# Side-chain swaps in a nanobody against a DUF3768 protein

The target was a DUF3768 domain-containing protein from Sphingomonadaceae.

Target sequence: MTSTISRIAELNDRVRLGLDRNARIVMTATCLATLAGGDRIVSEAVAQAAVLAAVRRYEFKPDDGPKRNYGQFELEGHIVCFRIDYYDPSLEWGSEDPADAAVTVRVLTIMLPCDD

Starting nanobody, numbered sequentially along the chain: QGQLVESGGGLVQPGGSLRLSCADAGSDSGIIERGWYRQAPGKERELVARIDNAGSISSADFVKGRFTISRDNAKSTLYLQMNSLKPEDTAMYYCAKLVLTPLGIFLEYWGQGTRVTVSA

Backbone model:
């Protein structure tokens, strides 16, 4: 087992599944406005809940990479993606070791492809 | 989208000054942080300065005291006073705010940007 890559993927899964209390879940306002303006999603609260559910159920494809830190899916006719970035506890610098949860704050950003 | 509108950009000589403004027509509920970012052609967007609700300011090293972020809560306006401008400050400048929703999601808002060009 490739322990560093497997450990990073495990920690990324914890964020995606809502199991990491220290993680920050970020959504771009353009993504929210796009989803909330659709025919079947009529409020910002509903759009937020829908996108979180979609991220939680996301099934990684073979080409998504072994770290499980990026995904792209369709929701209500729009392409939505998410990316997990690794920061130090102050959120100012990159993490010293993304495989070590004690020195890493994960930020999962939900966005449209044009926001990346 | 049209909730944050930057203004005050333009063409200025090296050593000159500009004051950028960011008007926020949106709700002030849940805002935890406001900031200025910039993006030069071919480069990634980078933080210039940010200010939180307590007034705590964080600035990039390249600012070196030349730029001052401030806010006027009564007018829902964020400012960036830029002094001693250099050609490397040439970029599109973006206003941003971070809002914590009742569902616990951090929501990022971005303006369309205002261009700053520093050249002789």
């Amino acid at each position: 087992m490739t322990s560093t890559i497997s450990r990073i993927a495990e920690l990324n899964d914890r964020v995606r599944l809502g199991l990491d209390r220290n993680a920050r879940i970020v959504m771009t306002a353009t993504c929210l406005a796009t989803l909330a303006g659709g025919d079947r999603i009529v409020s910002e609260a509903v759009a937020q809940a829908a996108v979180l559910a979609a991220v939680r159920r996301y099934e990684f494809k073979p080409d998504d990479g072994p770290k499980r830190n990026y995904g792209q899916f369709e929701l209500e006719g729009h392409i939505v993606c998410f990316r997990i970035d690794y920061y130090d506890p102050s959120l100012e610098w990159g993490s010293e070791d993304p495989a070590d949860a004690a020195v890493t704050v994960r930020v999962l950003t939900i966005m449209l492809p044009c926001d990346d | 989208q049209g909730q944050l509108v930057e203004s005050g950009g333009g063409l200025v000589q090296p050593g000159g000054s500009l004051r950028l403004s960011c008007a926020d027509a949106g709700s002030d509920s849940g805002i935890i942080e406001r900031g200025w970012y910039r993006q030069a052609p071919g480069k990634e967007r980078e933080l210039v300065a940010r200010i939180d609700n307590a007034g705590s300011i964080s600035s990039a090293d390249f600012v070196k005291g030349r730029f001052t972020i401030s806010r006027d809560n009564a007018k829902s306006t964020l400012y960036l006073q830029m002094n001693s401008l250099k050609p490397e400050d040439t970029a599109m400048y973006y206003c941003a705010k971070l809002v914590l929703t009742p569902l616990g999601i951090f929501l990022e808002y971005w303006g369309q940007g205002t261009r700053v060009t520093v050249s002789a």

Every structure and every change in binding described here was computed by a model, and none was measured.

1. The first mutant was L107N, in the nanobody's CDR3 loop, where leucine rested against target M27 and L32. The swap was predicted to destabilize the complex severely, and no reliable pose emerged. Asparagine is close to leucine in size but polar, so it probably made a poor partner for two greasy side chains.

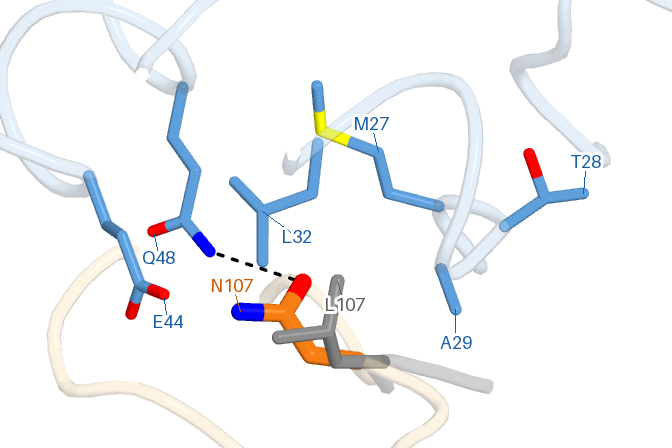
L107N beside target M27, A29 and L32, with the old side chain in gray, the new one in orange and target residues in blue. Each close-up shows one of several predicted models, with close polar atoms joined by dashes; only those that persist from model to model count as bonds in the text.

2. I105L changed a CDR3 isoleucine that touched target M27, Q48 and L52. By the model, this mutant was less likely to bind than the starting design, which remained the running best. Its placement on the target was uncertain. The two side chains differ only in where they branch, which suggests that shape mattered here as well as hydrophobicity.

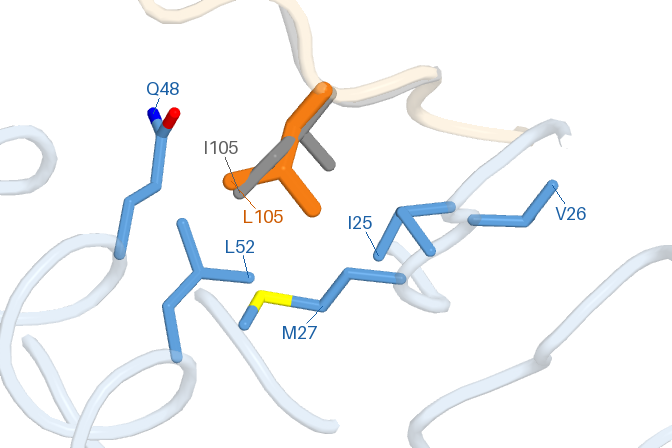
I105L with target M27, Q48 and L52.

3. F106E put an acid in place of a CDR3 ring that lay against target R24 and V26, at a position whose backbone hydrogen-bonded to the backbone of target I25 and M27. It was predicted to stabilize the complex and became the running best. Glutamate kept those contacts and added a salt bridge to R24. The charge may have helped, as may trading a rigid ring for a slimmer, flexible chain.

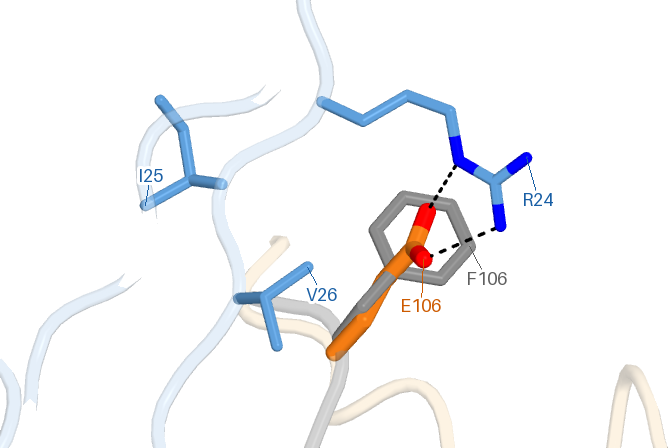
F106E with target R24, I25 and V26.

4. I105F brought an aromatic ring to the spot where isoleucine met target M27, Q48 and L52. The model rated this mutant far less likely to bind and could not place it with confidence. Phenylalanine is hydrophobic too, so its bulk and flat shape were the likelier problem.

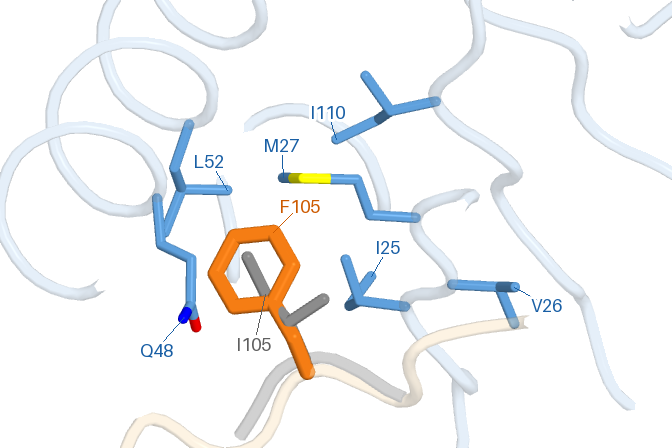
I105F among target I25, M27, Q48 and L52.

5. I32L+L103Y paired a swap in CDR1, where isoleucine only grazed target R24, with one in CDR3, where leucine leaned on target A45 and Q48. Together they were predicted to destabilize the complex greatly. No dependable pose was found. Tyrosine may have been too large to sit against that target helix, but neither swap was tested alone.

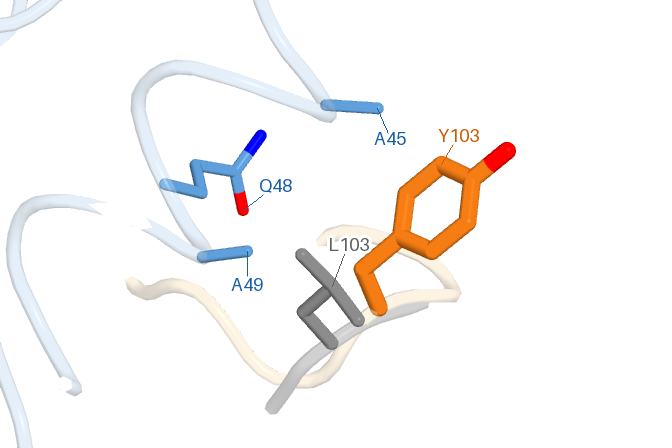
L103Y, laid onto the earlier design's pose, with target A45, Q48 and A49.

6. G30N+I31V altered neighboring CDR1 residues, neither in steady contact with the target. This mutant was more likely to bind, by the model, and both swaps joined the running best. The new residues made no lasting target contact either, so the contacts did not explain the gain, and it could have come from either swap or both.

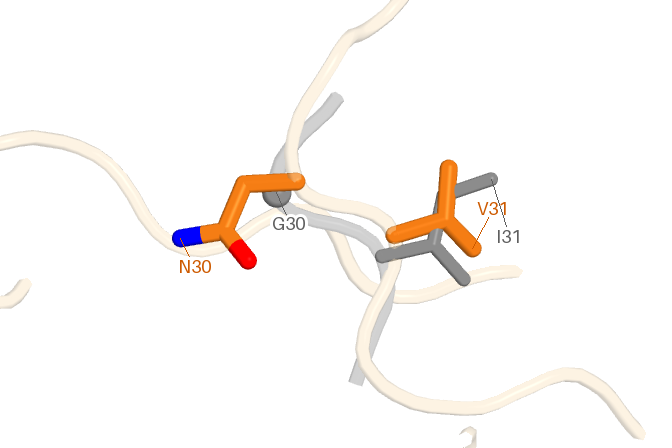
G30N+I31V, with no target residue near enough to be drawn.

7. I105E+E106I exchanged two adjacent CDR3 side chains: the isoleucine against target M27, Q48 and L52, and the glutamate paired with target R24. The prediction was a much less stable complex, with no trustworthy pose. Neighbors in an extended strand point in opposite directions, so the exchange probably pushed a charge into a greasy patch while also giving up the salt bridge.

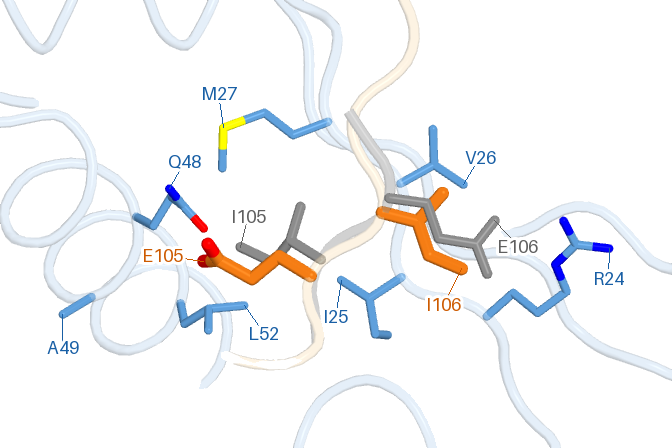
I105E+E106I, laid onto the earlier design's pose, with target R24, V26, M27, Q48 and L52.

8. I105L+E106F replaced the same pair, the isoleucine on target M27, Q48 and L52 and the glutamate on target R24 and V26. The model judged it less likely to bind than the running best. Both new side chains kept those neighbors and also touched target I25, and the backbone hydrogen bonds survived, but the salt bridge was gone. Leucine and phenylalanine had each been the poorer option in earlier single swaps, so both may have contributed.

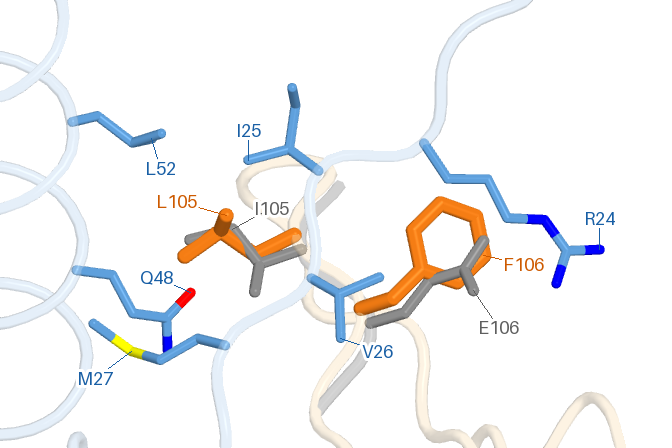
I105L+E106F with target R24, I25, V26, M27, Q48 and L52.

9. E108L removed a charge from CDR3, where glutamate lay on target V26 and formed backbone hydrogen bonds with target M27 and A29. Predicted to stabilize the complex, the swap was carried into the running best. Leucine had the same partners as before. The gain plausibly came from a better chemical match, since a hydrocarbon side chain can cover valine without the cost of pulling water away from a charge.

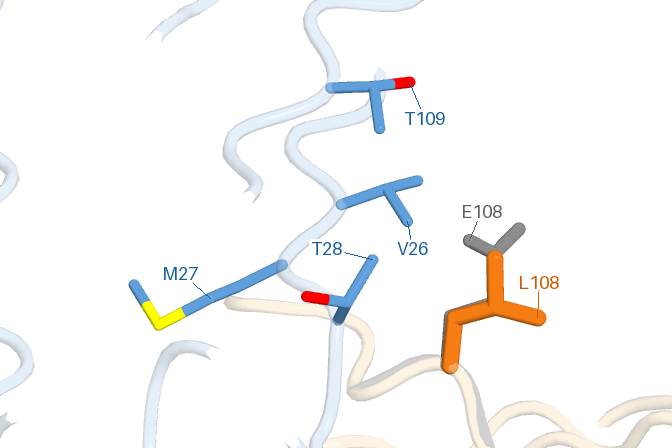
E108L with target V26, M27 and T28.

10. E33L replaced a CDR1 glutamate that formed a salt bridge with target R24. Predicted stability was about unchanged, and the running best kept E33. Leucine made no steady contact with the target, so this bridge appeared dispensable, perhaps because the nanobody's E106 could still pair with the same arginine.

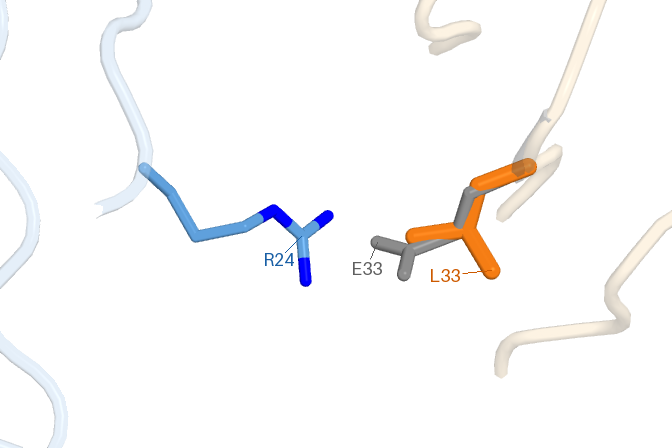
E33L with target R24.

11. E106F, on its own this time, restored the starting phenylalanine where glutamate bridged to target R24, touched V26 and bonded to the backbone of I25 and M27. By the model, binding became far less likely. The nanobody shifted on the target, leaving the ring only brushing I25, V26 and M27. The ring seemed to fit poorly in this design, although earlier designs had held it with the backbone bonds intact.

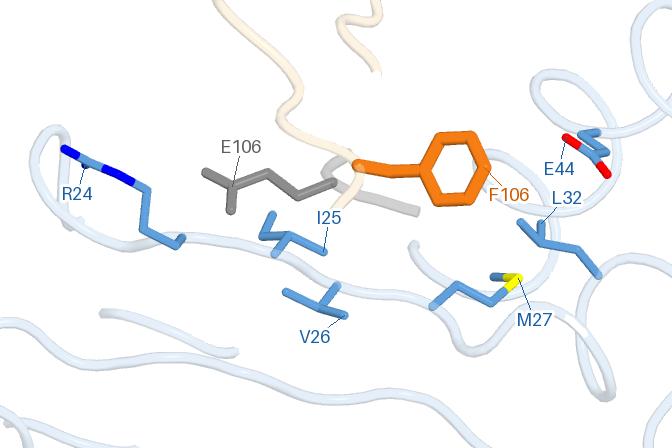
E106F with target R24, I25, V26 and M27.

12. L108G removed the side chain that covered target V26, at a position bonded through its backbone to target M27 and A29. The swap was predicted to destabilize the complex sharply, and the pose became uncertain. Glycine can make the same backbone bonds, but it offers valine almost no packing surface, and its flexibility may have loosened the strand.

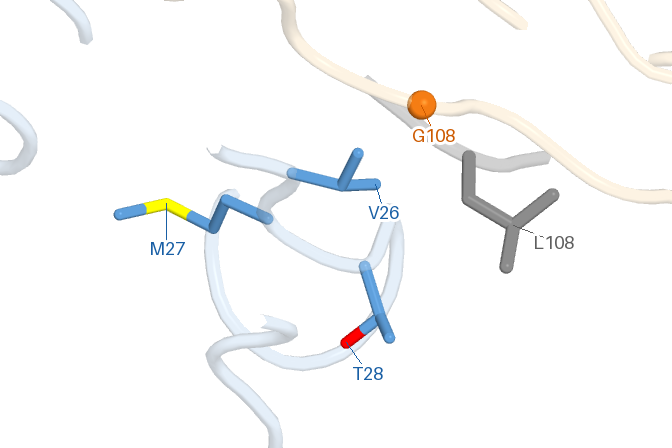
L108G with target V26, M27 and T28.

13. E106R reversed the charge of the CDR3 residue that paired with target R24 and lay against V26. This mutant was much less likely to bind, according to the model, which found no convincing placement for it. Repulsion between the new arginine and target R24 was a likely cause, possibly along with the added length.

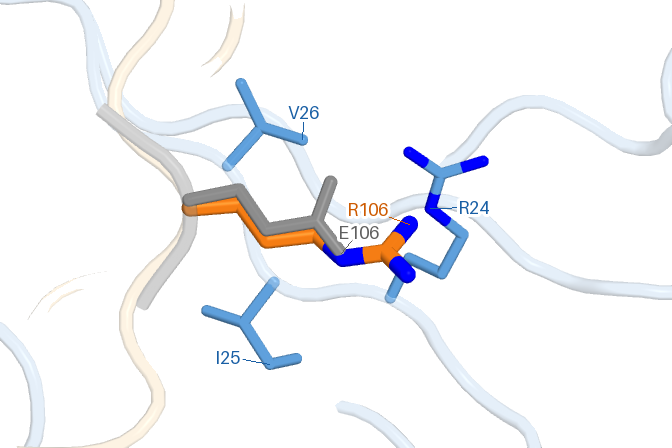
E106R, laid onto the earlier design's pose, with target R24, I25 and V26.

14. I105L+L107W changed both CDR3 side chains resting on target M27. The isoleucine also reached target Q48 and L52, and the leucine target L32. The pair was predicted to destabilize the complex heavily and gave no reliable pose. I105L alone had carried a smaller penalty in the starting design, so crowding by the large tryptophan ring probably added to the loss.

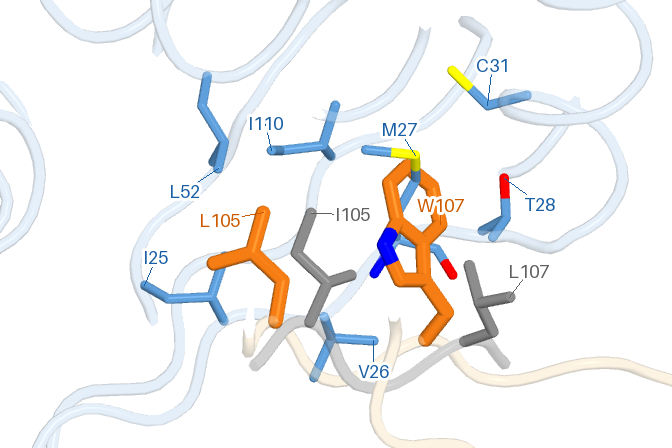
I105L+L107W, laid onto the earlier design's pose, with target I25, M27, C31 and L52.

15. E106M put an uncharged, unbranched side chain where glutamate formed its salt bridge with target R24 and touched V26. The model found it about as likely to bind as the running best, which kept E106. Methionine lay along R24 and V26 and preserved the backbone bonds to target I25 and M27. The salt bridge therefore looked replaceable: a flexible chain that fitted beside the arginine without repelling it seemed to be enough.

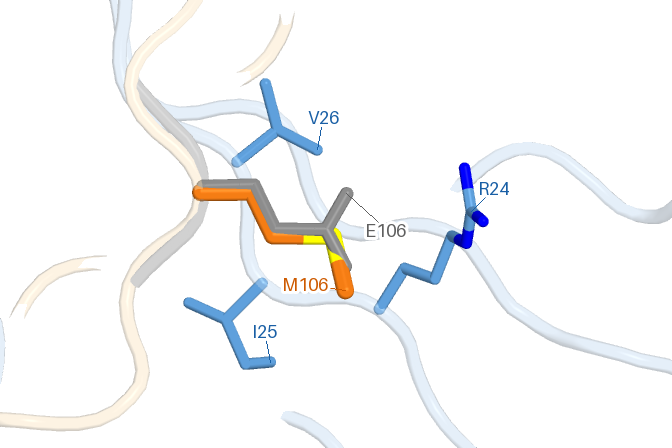
E106M with target R24, I25 and V26.

16. I105Q+L107Y introduced an amide and a phenol at the two CDR3 positions that together touched target M27, L32, Q48 and L52. The modelled likelihood of binding fell steeply, and the nanobody could not be placed with any certainty. Polar groups on a largely hydrophobic surface, or the size of tyrosine, could account for this, but the two swaps could not be separated.

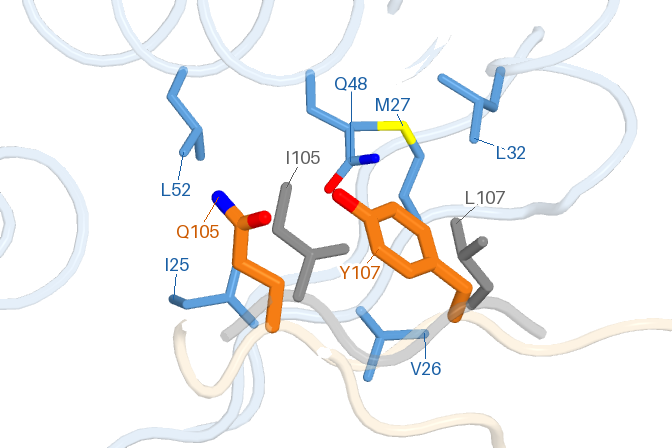
I105Q+L107Y, laid onto the earlier design's pose, with target M27, L32, Q48 and L52.

17. L107F traded the leucine on target M27 and L32 for a hydrophobic ring. It was predicted to destabilize the complex strongly, leaving no dependable pose. With both polar asparagine and bulky phenylalanine faring badly, this position appeared to need leucine's size and shape as well as its greasiness.

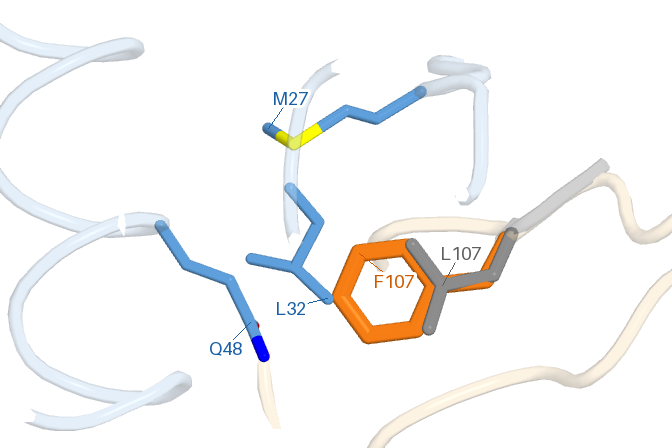
L107F with target M27, L32 and Q48.

18. R50W lay in CDR2. In the running best, this arginine hydrogen-bonded to the backbone of target S90 and L91 and rested against L91. The mutant was far less likely to bind, by the model. Tryptophan made no steady target contact, probably because its rigid ring could not reproduce the reach and multiple hydrogen-bond donors that arginine offered this loop.

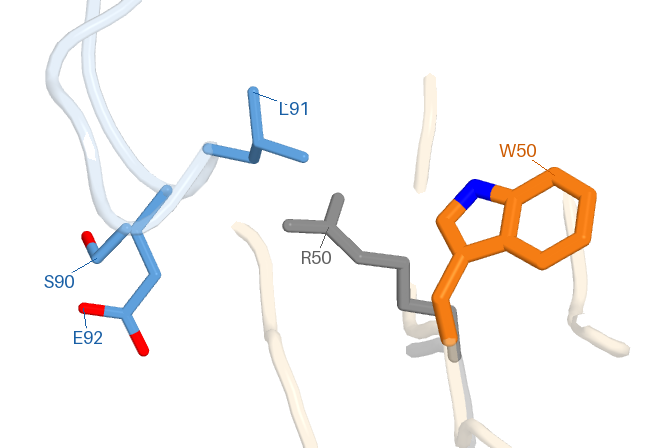
R50W with target S90, L91 and E92.

19. S58H enlarged a CDR2 serine that touched and hydrogen-bonded to target E92. The complex was predicted to be about as stable as before, and the running best kept serine. Histidine only skimmed target S90 and E92, suggesting that the serine's hydrogen bond contributed little.

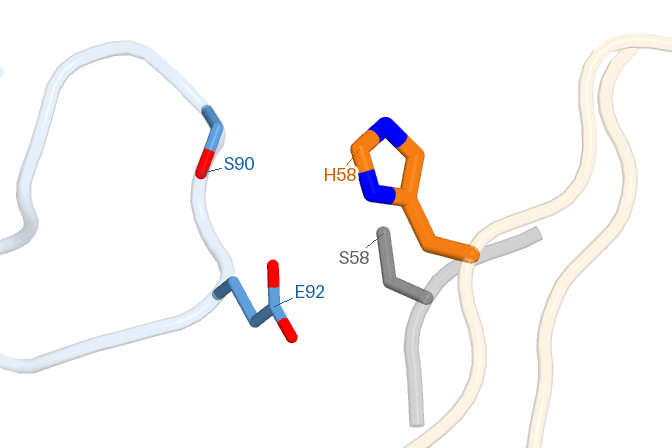
S58H with target S90 and E92.

The best design overall carried G30N+I31V+F106E+E108L and was, by the model, far more likely to bind than the starting nanobody. Its interface was predicted with confidence.

Final sequence: QGQLVESGGGLVQPGGSLRLSCADAGSDSNVIERGWYRQAPGKERELVARIDNAGSISSADFVKGRFTISRDNAKSTLYLQMNSLKPEDTAMYYCAKLVLTPLGIELLYWGQGTRVTVSA

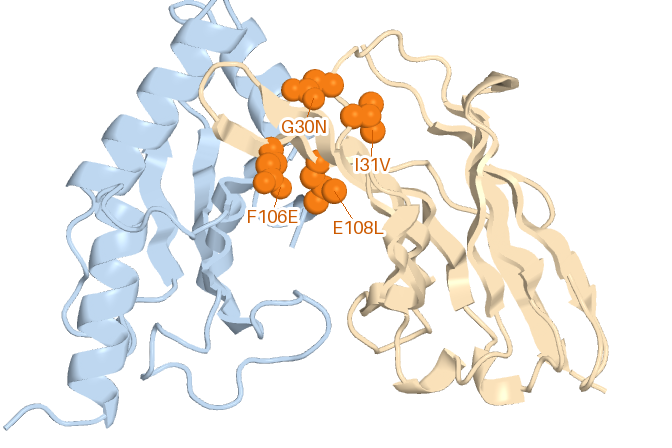
The whole final complex, with the target in pale blue, the nanobody in pale orange and the side chains that differ from the start as orange spheres.

Against this target, the predictions favor a CDR3 that runs alongside the target's strand from R24 to T28, with nanobody positions 106 and 108 making backbone hydrogen bonds to target I25, M27 and A29. Alternating with those positions, nanobody I105 and L107 cover target M27 and the nearby helix residues L32, Q48 and L52. Both positions call for medium-sized aliphatic side chains. Every mutant that altered either was predicted to be less likely to bind, even with a change as small as isoleucine to leucine.

On the other face of the strand, the predictions favor leucine at nanobody position 108, over target V26, and a flexible glutamate or methionine at 106, beside target R24. Outside CDR3, they favor keeping nanobody R50 to hold the target's loop at S90 and L91, along with the CDR1 pair N30 and V31, whose benefit the contacts did not explain. The polar contacts of nanobody E33 and S58 could each be given up with little predicted effect. The choices to avoid in the nanobody are rings or polar groups at 105 and 107, phenylalanine or arginine at 106, glycine at 108 and tryptophan at 50.